# Designing a minibinder for a DUF2007 domain-containing protein

Our target is a DUF2007 domain-containing protein from Acidaminococcus.

Target sequence: MGLFVREKLIYKERGKKEEWKRAQALLKEAGLKLSVTELPGEAPICGCGAKLDIRDFGPQGKIDRNFYYIDVPEKDYEKARTLLMEAGFSAQ

Starting binder: SMELYMLIYRVMRRLGRRGSVKLIDEGNGIYLLIVYIRDENGREIVIPVEGSARYIIRALREILRALN

The predicted pose of the binder on its target:
Amino acid sequence: MGLFVREKLIYKERGKKEEWKRAQALLKEAGLKLSVTELPGEAPICGCGAKLDIRDFGPQGKIDRNFYYIDVPEKDYEKARTLLMEAGFSAQ
Amino acid sequence: SMELYMLIYRVMRRLGRRGSVKLIDEGNGIYLLIVYIRDENGREIVIPVEGSARYIIRALREILRALN
């Protein structure tokens, strides 16, 4: 049987892999169980006038366009959110 | 919604040990559904779907058909 996990989002950022790792460490140190996700940024940046440069993608690109998520069980949401905000992270 | 969870359960049963399902509540009525499927070579296929509950339900029905 596959595993179902229902969790609540507390961190969502694009291109901030090192911040995402630091946020994970903070929450893990507090004893929280986390679910973390890294998804590729597959579409061009959606917005009127957004510039697309193919060199910004793939192995030769220097811009991290991935999405980084942290989510927690609902019971831990408020504690996790507070911890992130107190440490100066973006929190959902 | 009960239909959302029933469909997730059906996908989980169809996947068995081949995969898993994650549903993330992003707030404001938006969800991120992620279906992980391992192929016969052990490689993982990741299917992310983001949207309203209704959109996720439609995606789950399509995934169930594909897993037939």

Every structure and binding effect you meet here is computed rather than measured.

## Tyr9Pro and Ser20Ile

We begin with Tyr9Pro in the binder's first helix and Ser20Ile in its first strand, which together are expected to make little difference. Position 9 has no lasting target contact before or after. Position 20 loses touch with target Leu3, and nearby backbone hydrogen bonds to target Gly2 and Leu3 disappear, suggesting that these contacts are dispensable. The starting binder remains our parent sequence, the one we build on.

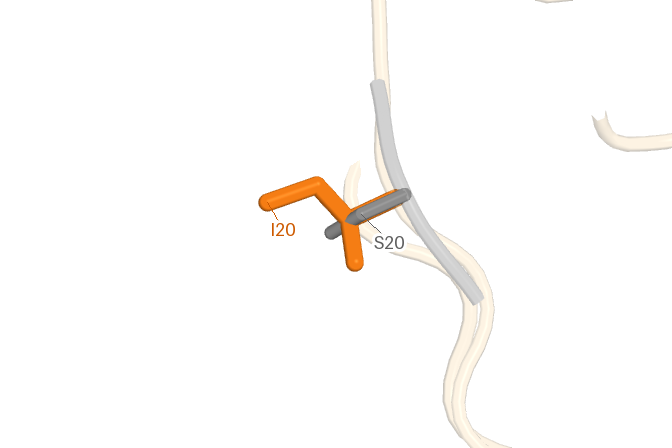
Ser20Ile, with the old binder laid onto the new pose, shows the old side chain in gray and the new in orange; target residues, blue in close-ups, are too distant to appear. Here and below, any dashes link polar atoms that lie close in one sampled model; a bond that most other predictions lack is treated as absent in the text.

## Lys22Met and Glu26Gly

Next come Lys22Met and Glu26Gly, both in the first strand, and the pair is expected to hurt. In the parent sequence, Lys22 hydrogen-bonds to target Ser35 and Thr37, while Glu26 rests against target Leu9 and forms a salt bridge with target Lys12. Neither new side chain can replace those polar interactions. The variant cannot be placed reliably on the target, and we cannot divide the blame between its mutations.

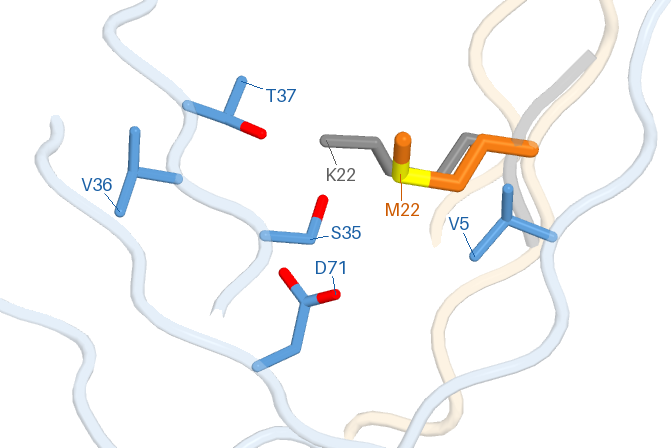
Lys22Met, overlaid on the parent's pose, with target Val5, Ser35, Val36, Thr37 and Asp71.

## Asp25Glu

Asp25Glu, in the same strand, is expected to be roughly neutral. The backbone hydrogen bonds to target Glu7 and Leu9 persist, while the longer side chain trades packing against target Lys8 for a salt bridge with target Arg6. Either acid seems acceptable, and we stay with aspartate.

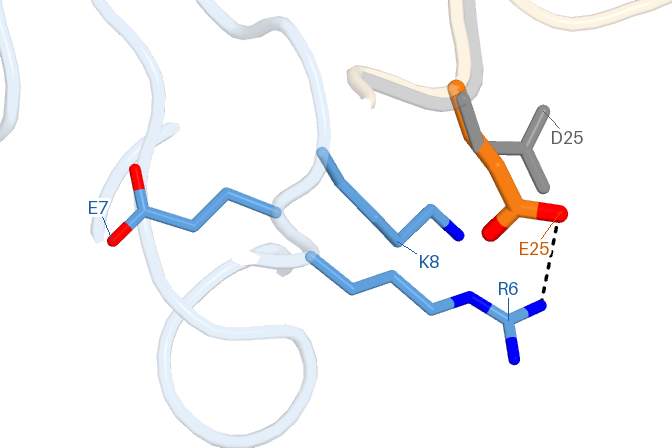
Asp25Glu beside target Arg6, Glu7 and Lys8, with the old binder laid onto the new pose.

## Lys22Tyr

Now take Lys22Tyr alone: it is expected to hurt. A rigid ring replaces the flexible amine that reaches target Ser35 and Thr37, and the binding arrangement becomes uncertain. Tyrosine can hydrogen-bond too, but perhaps cannot put its hydroxyl in the same place.

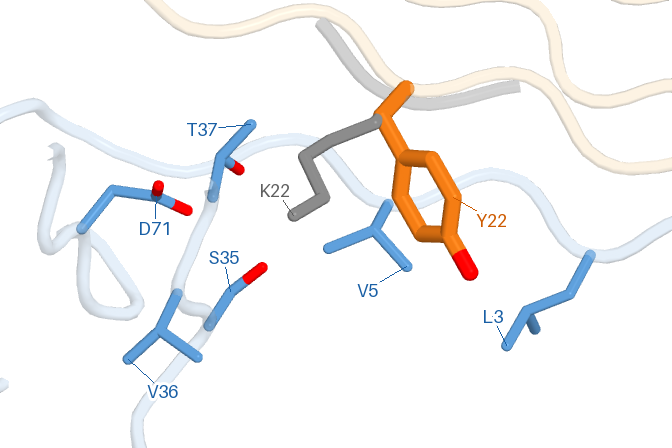
Lys22Tyr, overlaid on the parent's pose, near target Ser35, Val36, Thr37 and Asp71.

## Leu23Lys

One residue along, Leu23Lys is also expected to hurt. Binder Leu23 lies against target Phe4, and its backbone pairs with target Val5 and Glu7. We have no dependable structure for the variant, but a charge beside that aromatic ring may be costly enough to disturb the strand pairing.

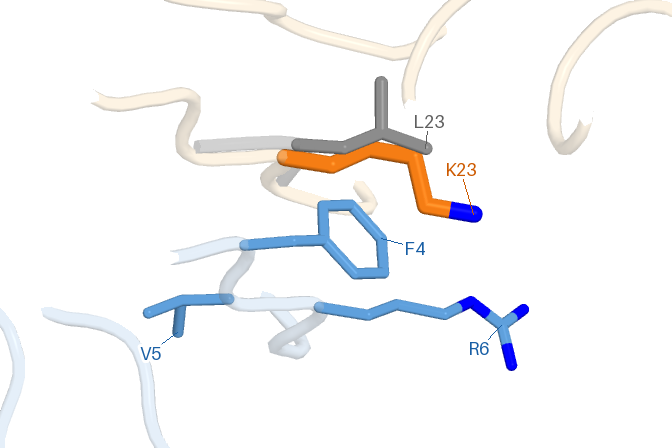
Leu23Lys, overlaid on the parent's pose, with target Phe4, Val5 and Arg6.

## Lys22Asn and Glu26Tyr

Combining Lys22Asn with Glu26Tyr is expected to hurt binding. Asparagine may be too short to reach target Ser35 and Thr37, and tyrosine offers no negative charge to target Lys12. Either loss could explain why no clear binding mode emerges.

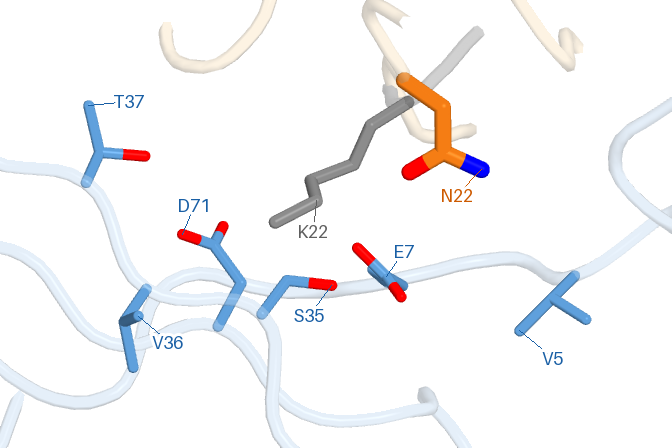
Lys22Asn among target residues including Ser35, Val36, Thr37 and Asp71.

## Glu26Trp

What about Glu26Trp by itself? This mutation is expected to hurt, and it leaves the binder's placement in doubt. Tryptophan has plenty of surface to offer target Leu9, but cannot form the salt bridge with target Lys12. The lost charge, the added bulk or both could be responsible.

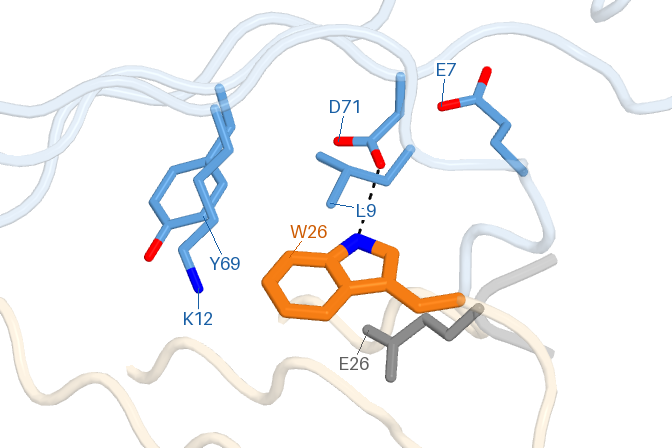
Glu26Trp with target Glu7, Leu9, Lys12, Tyr69 and Asp71.

## Ile34Val and Tyr55Arg

Here we pair Ile34Val in the second strand with Tyr55Arg in the second helix, a combination expected to help. Where isoleucine sits against target Thr37, the smaller valine only grazes target Thr37 and Leu39. Position 55 makes no stable target contact in either form.

Elsewhere, binder Lys22 gains a hydrogen bond to the backbone of target Val36, while some contacts with target Gly2 and Leu3 fall away. The binder may settle differently against the target's strands, but that new bond also appears in our neutral first variant, so it is hardly a full explanation. Neither mutation can take the credit alone, and both enter the parent sequence.

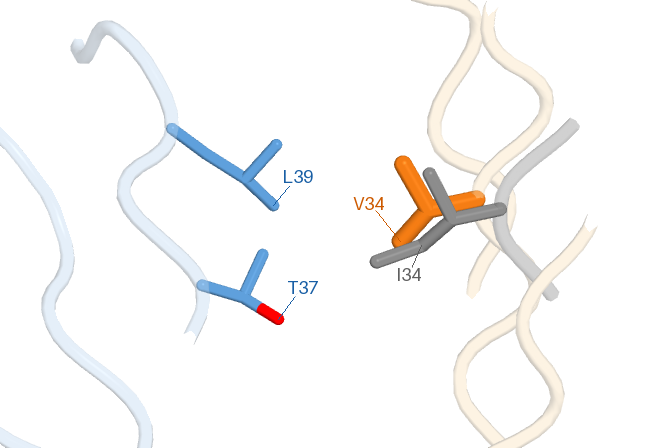
Ile34Val next to target Thr37 and Leu39.

## Asp25His

On this new background, Asp25His is expected to hurt badly. Binder Asp25 now forms a salt bridge with target Arg6, alongside its backbone pairing and its contact with target Lys8. Histidine is larger and lacks the negative charge, which may be why the variant finds no convincing position on the target.

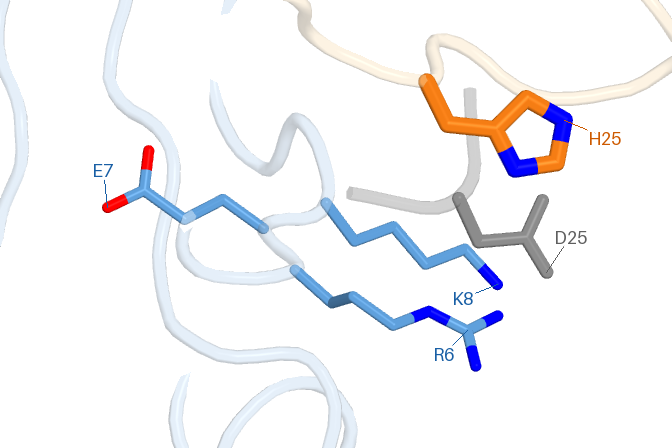
Asp25His with target Arg6, Glu7 and Lys8.

## Ile8Ala

Back in the first helix, Ile8Ala is expected to help a great deal. Both isoleucine and alanine contact target Phe4, so the contacts don't explain the gain. Alanine generally favors helices, and its small size might let this one sit more comfortably, but that is inference. We carry Ala8 forward in the parent sequence.

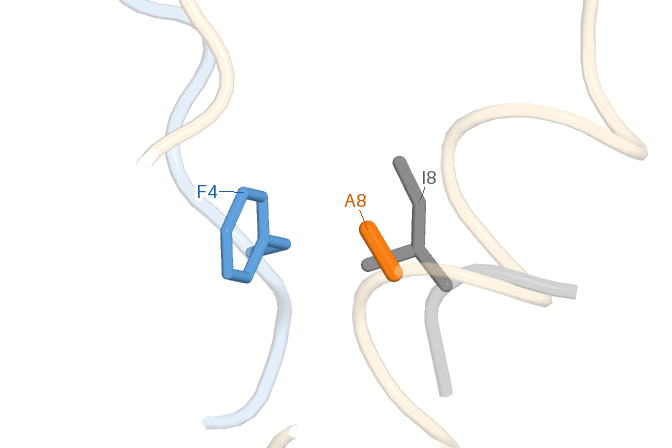
Ile8Ala beside target Phe4.

## Tyr5Asp and Ser52Pro

Tyr5Asp in the first helix comes with Ser52Pro in the third strand, and together they are expected to hurt. Binder Tyr5 leans against target Phe4 and Arg6; aspartate gives up the former and adds a salt bridge to the latter. Binder Asp25 also loses its packing with target Lys8.

Position 52 has no persistent target contact either way, although proline could disrupt its strand. We cannot separate these effects, but notice that a new salt bridge does not guarantee a better variant.

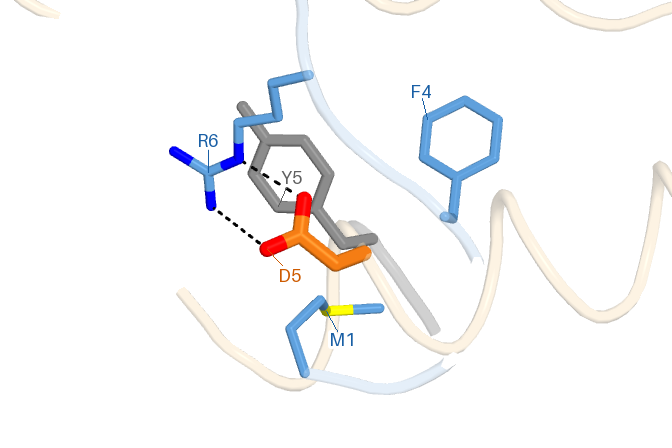
Tyr5Asp with target Met1, Phe4 and Arg6.

## Tyr31Trp

In the second strand, Tyr31Trp is expected to help. Tyrosine makes no consistent contact here, whereas the larger tryptophan just brushes target Arg6. Meanwhile, binder Ala8 and Met12 switch from target Phe4 to Leu3, and binder Tyr5 eases away from target Arg6. With such a light direct contact, the benefit may come partly from this rearrangement. Trp31 joins the parent sequence.

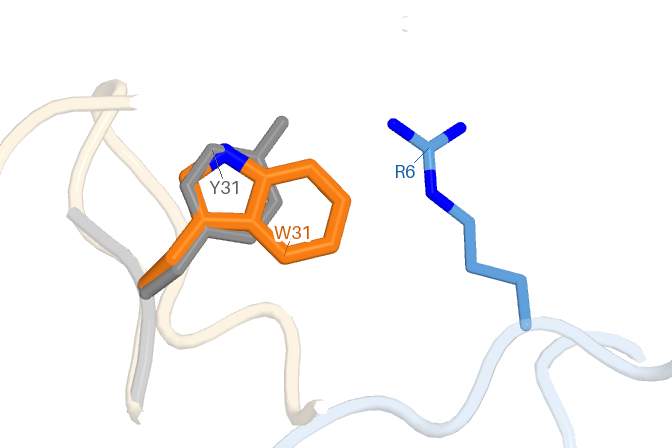
Tyr31Trp near target Arg6.

## Lys22His and Leu32Tyr

Together, Lys22His and the second-strand mutation Leu32Tyr are expected to hurt severely. In the parent sequence, Lys22 hydrogen-bonds to target Thr37 and the backbone of target Val36, and Leu32 nestles against target Tyr69. Histidine may lack the reach, and tyrosine may crowd the target's ring. Without a trustworthy structure or separate variants, both remain possibilities.

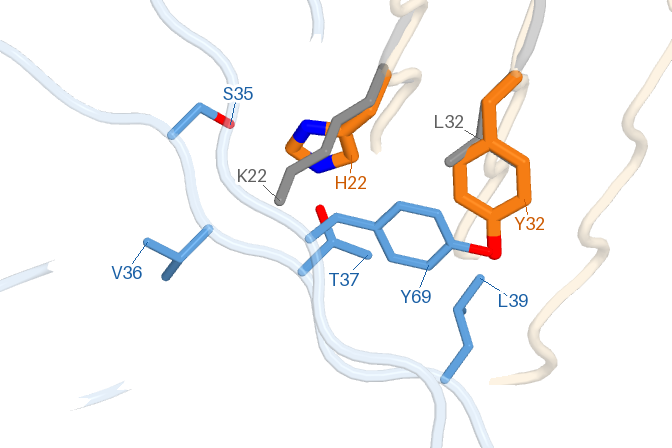
Lys22His and Leu32Tyr, overlaid on the parent's pose, with target Ser35, Val36, Thr37, Leu39 and Tyr69.

## Glu26His

We return to the first strand with Glu26His, which is expected to hurt a lot. Glutamate serves target Leu9 with its carbon chain and target Lys12 with its charged tip. A mostly neutral ring probably cannot do both jobs, and the modelled complex becomes unreliable.

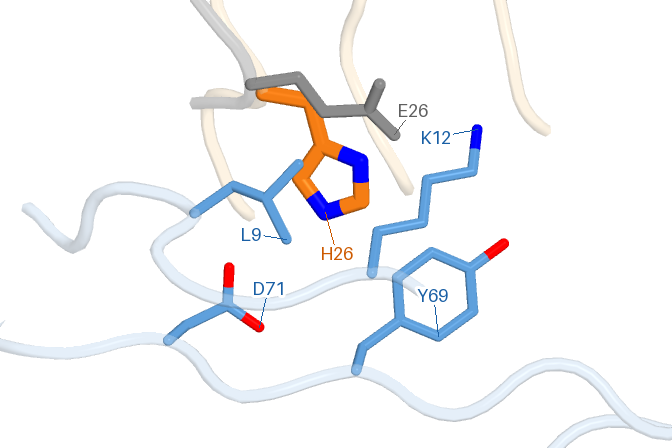
Glu26His with target Leu9, Lys12, Tyr69 and Asp71.

## Glu26Pro

At the same position, Glu26Pro is expected to hurt greatly too, again leaving the placement unresolved. Proline may distort the strand right beside its backbone pairing with the target. Still, glycine, tyrosine, tryptophan, histidine and proline all remove the charge facing target Lys12, and that is the simplest shared explanation.

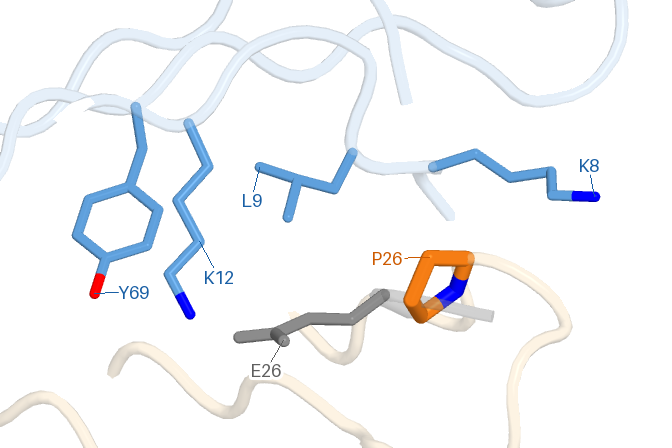
Glu26Pro with target Lys8, Leu9, Lys12 and Tyr69.

## Tyr5Met

The helix mutation Tyr5Met is expected to hurt. By now, binder Tyr5 only skims target Leu3, Arg6 and Glu7. Methionine settles against target Phe4 instead, while binder Ala8 loses target Leu3 and binder Leu32 picks up target Leu39. These exchanges give no obvious reason for the decline, though tyrosine may help position the helix.

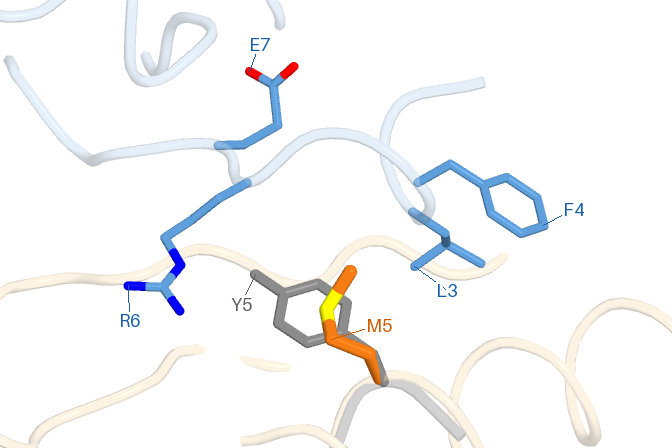
Tyr5Met with target Leu3, Phe4, Arg6 and Glu7.

## Asp25Trp

Now consider Asp25Trp, a mutation expected to hurt substantially. Tryptophan keeps the backbone hydrogen bonds to target Glu7 and Leu9, and even the packing against target Lys8. But the salt bridge with target Arg6 is gone, and the binder shifts. Backbone pairing apparently cannot make up for an unsuitable side chain.

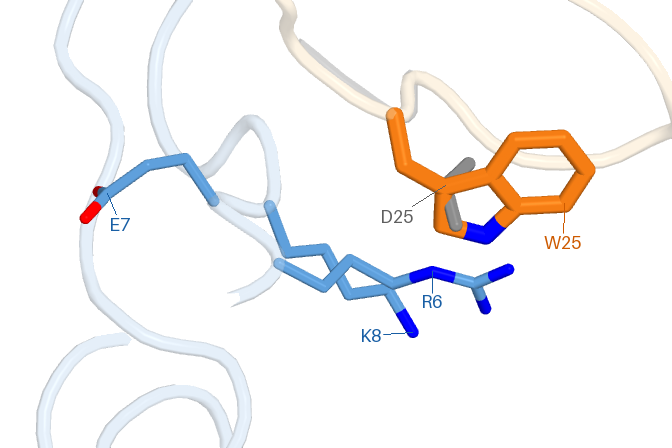
Asp25Trp beside target Arg6, Glu7 and Lys8.

## Asp25Asn

Asp25Asn is likewise expected to hurt badly. The binder moves, and position 25 keeps only its backbone bond to target Leu9. This is a useful comparison, because asparagine is nearly the size of aspartate but uncharged. Recall that glutamate is tolerated in the starting binder, and the evidence points toward negative charge as the key property here.

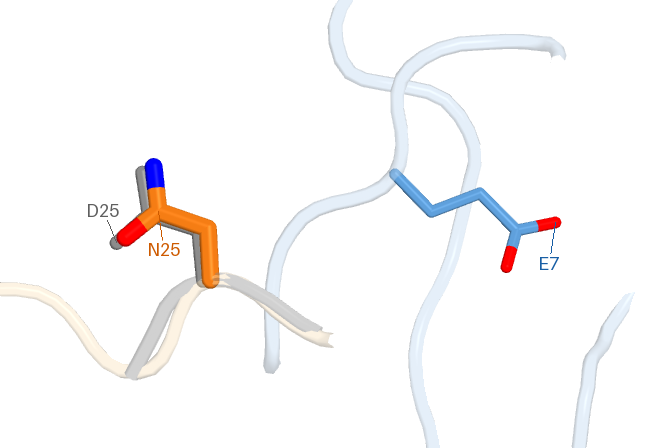
Asp25Asn near target Glu7, with the old binder laid onto the new pose.

## Leu32Lys and Glu50Gln

Pairing Leu32Lys with Glu50Gln, in the third strand, is expected to hurt heavily. The first mutation puts a charge where leucine meets target Tyr69, and the second removes the charge that pairs with target Lys12. No well-defined complex results, and either change could be responsible.

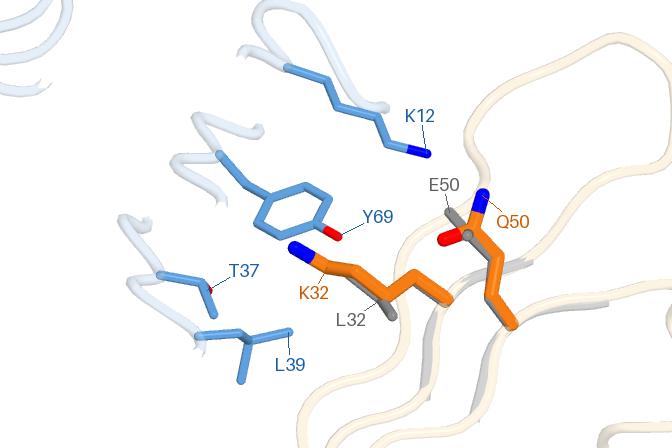
Leu32Lys and Glu50Gln, overlaid on the parent's pose, with target Lys12, Thr37, Leu39 and Tyr69.

## Ile8Ala, Tyr31Trp, Ile34Val and Tyr55Arg together

Our best design carries these four mutations. It is predicted to bind far better than the starting binder, and its interface is modelled with confidence.

Final binder: SMELYMLAYRVMRRLGRRGSVKLIDEGNGIWLLVVYIRDENGREIVIPVEGSARRIIRALREILRALN

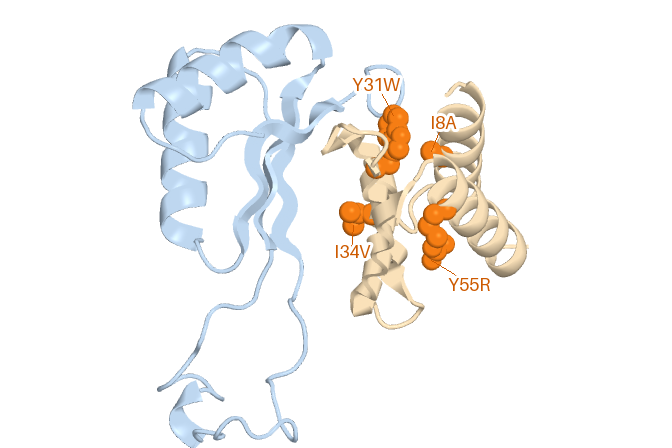
The whole final complex, with the target in pale blue, the binder in pale orange and the side chains that differ from the start as orange spheres.

So what does this target want? The predictions favor a binder strand that pairs with the backbone of target Glu7 and Leu9 and presents acids to the nearby positive charges. That means aspartate, or possibly glutamate, at binder position 25 for target Arg6, and glutamate at 26 for target Lys12. They also favor the long, flexible lysine at 22, reaching target Val36 and Thr37. Binder Glu50 pairs with target Lys12 as well, though its contribution is never isolated.

Around these polar contacts, the favored design uses nonpolar side chains: binder Ile24 against target Leu9 and Asp71, binder Leu32 against target Tyr69, binder Val34 and Pro48 against target Leu39, and binder Ala8 and Met12 against target Leu3. The predicted gains come from a small residue at 8, a larger aromatic at 31, and Val34 together with Arg55.

The predictions argue against removing the acids at binder positions 25 and 26, replacing Lys22, putting lysine in place of Leu23, or giving up Tyr5. They favor keeping that first strand's chemistry intact and adjusting the fit around it.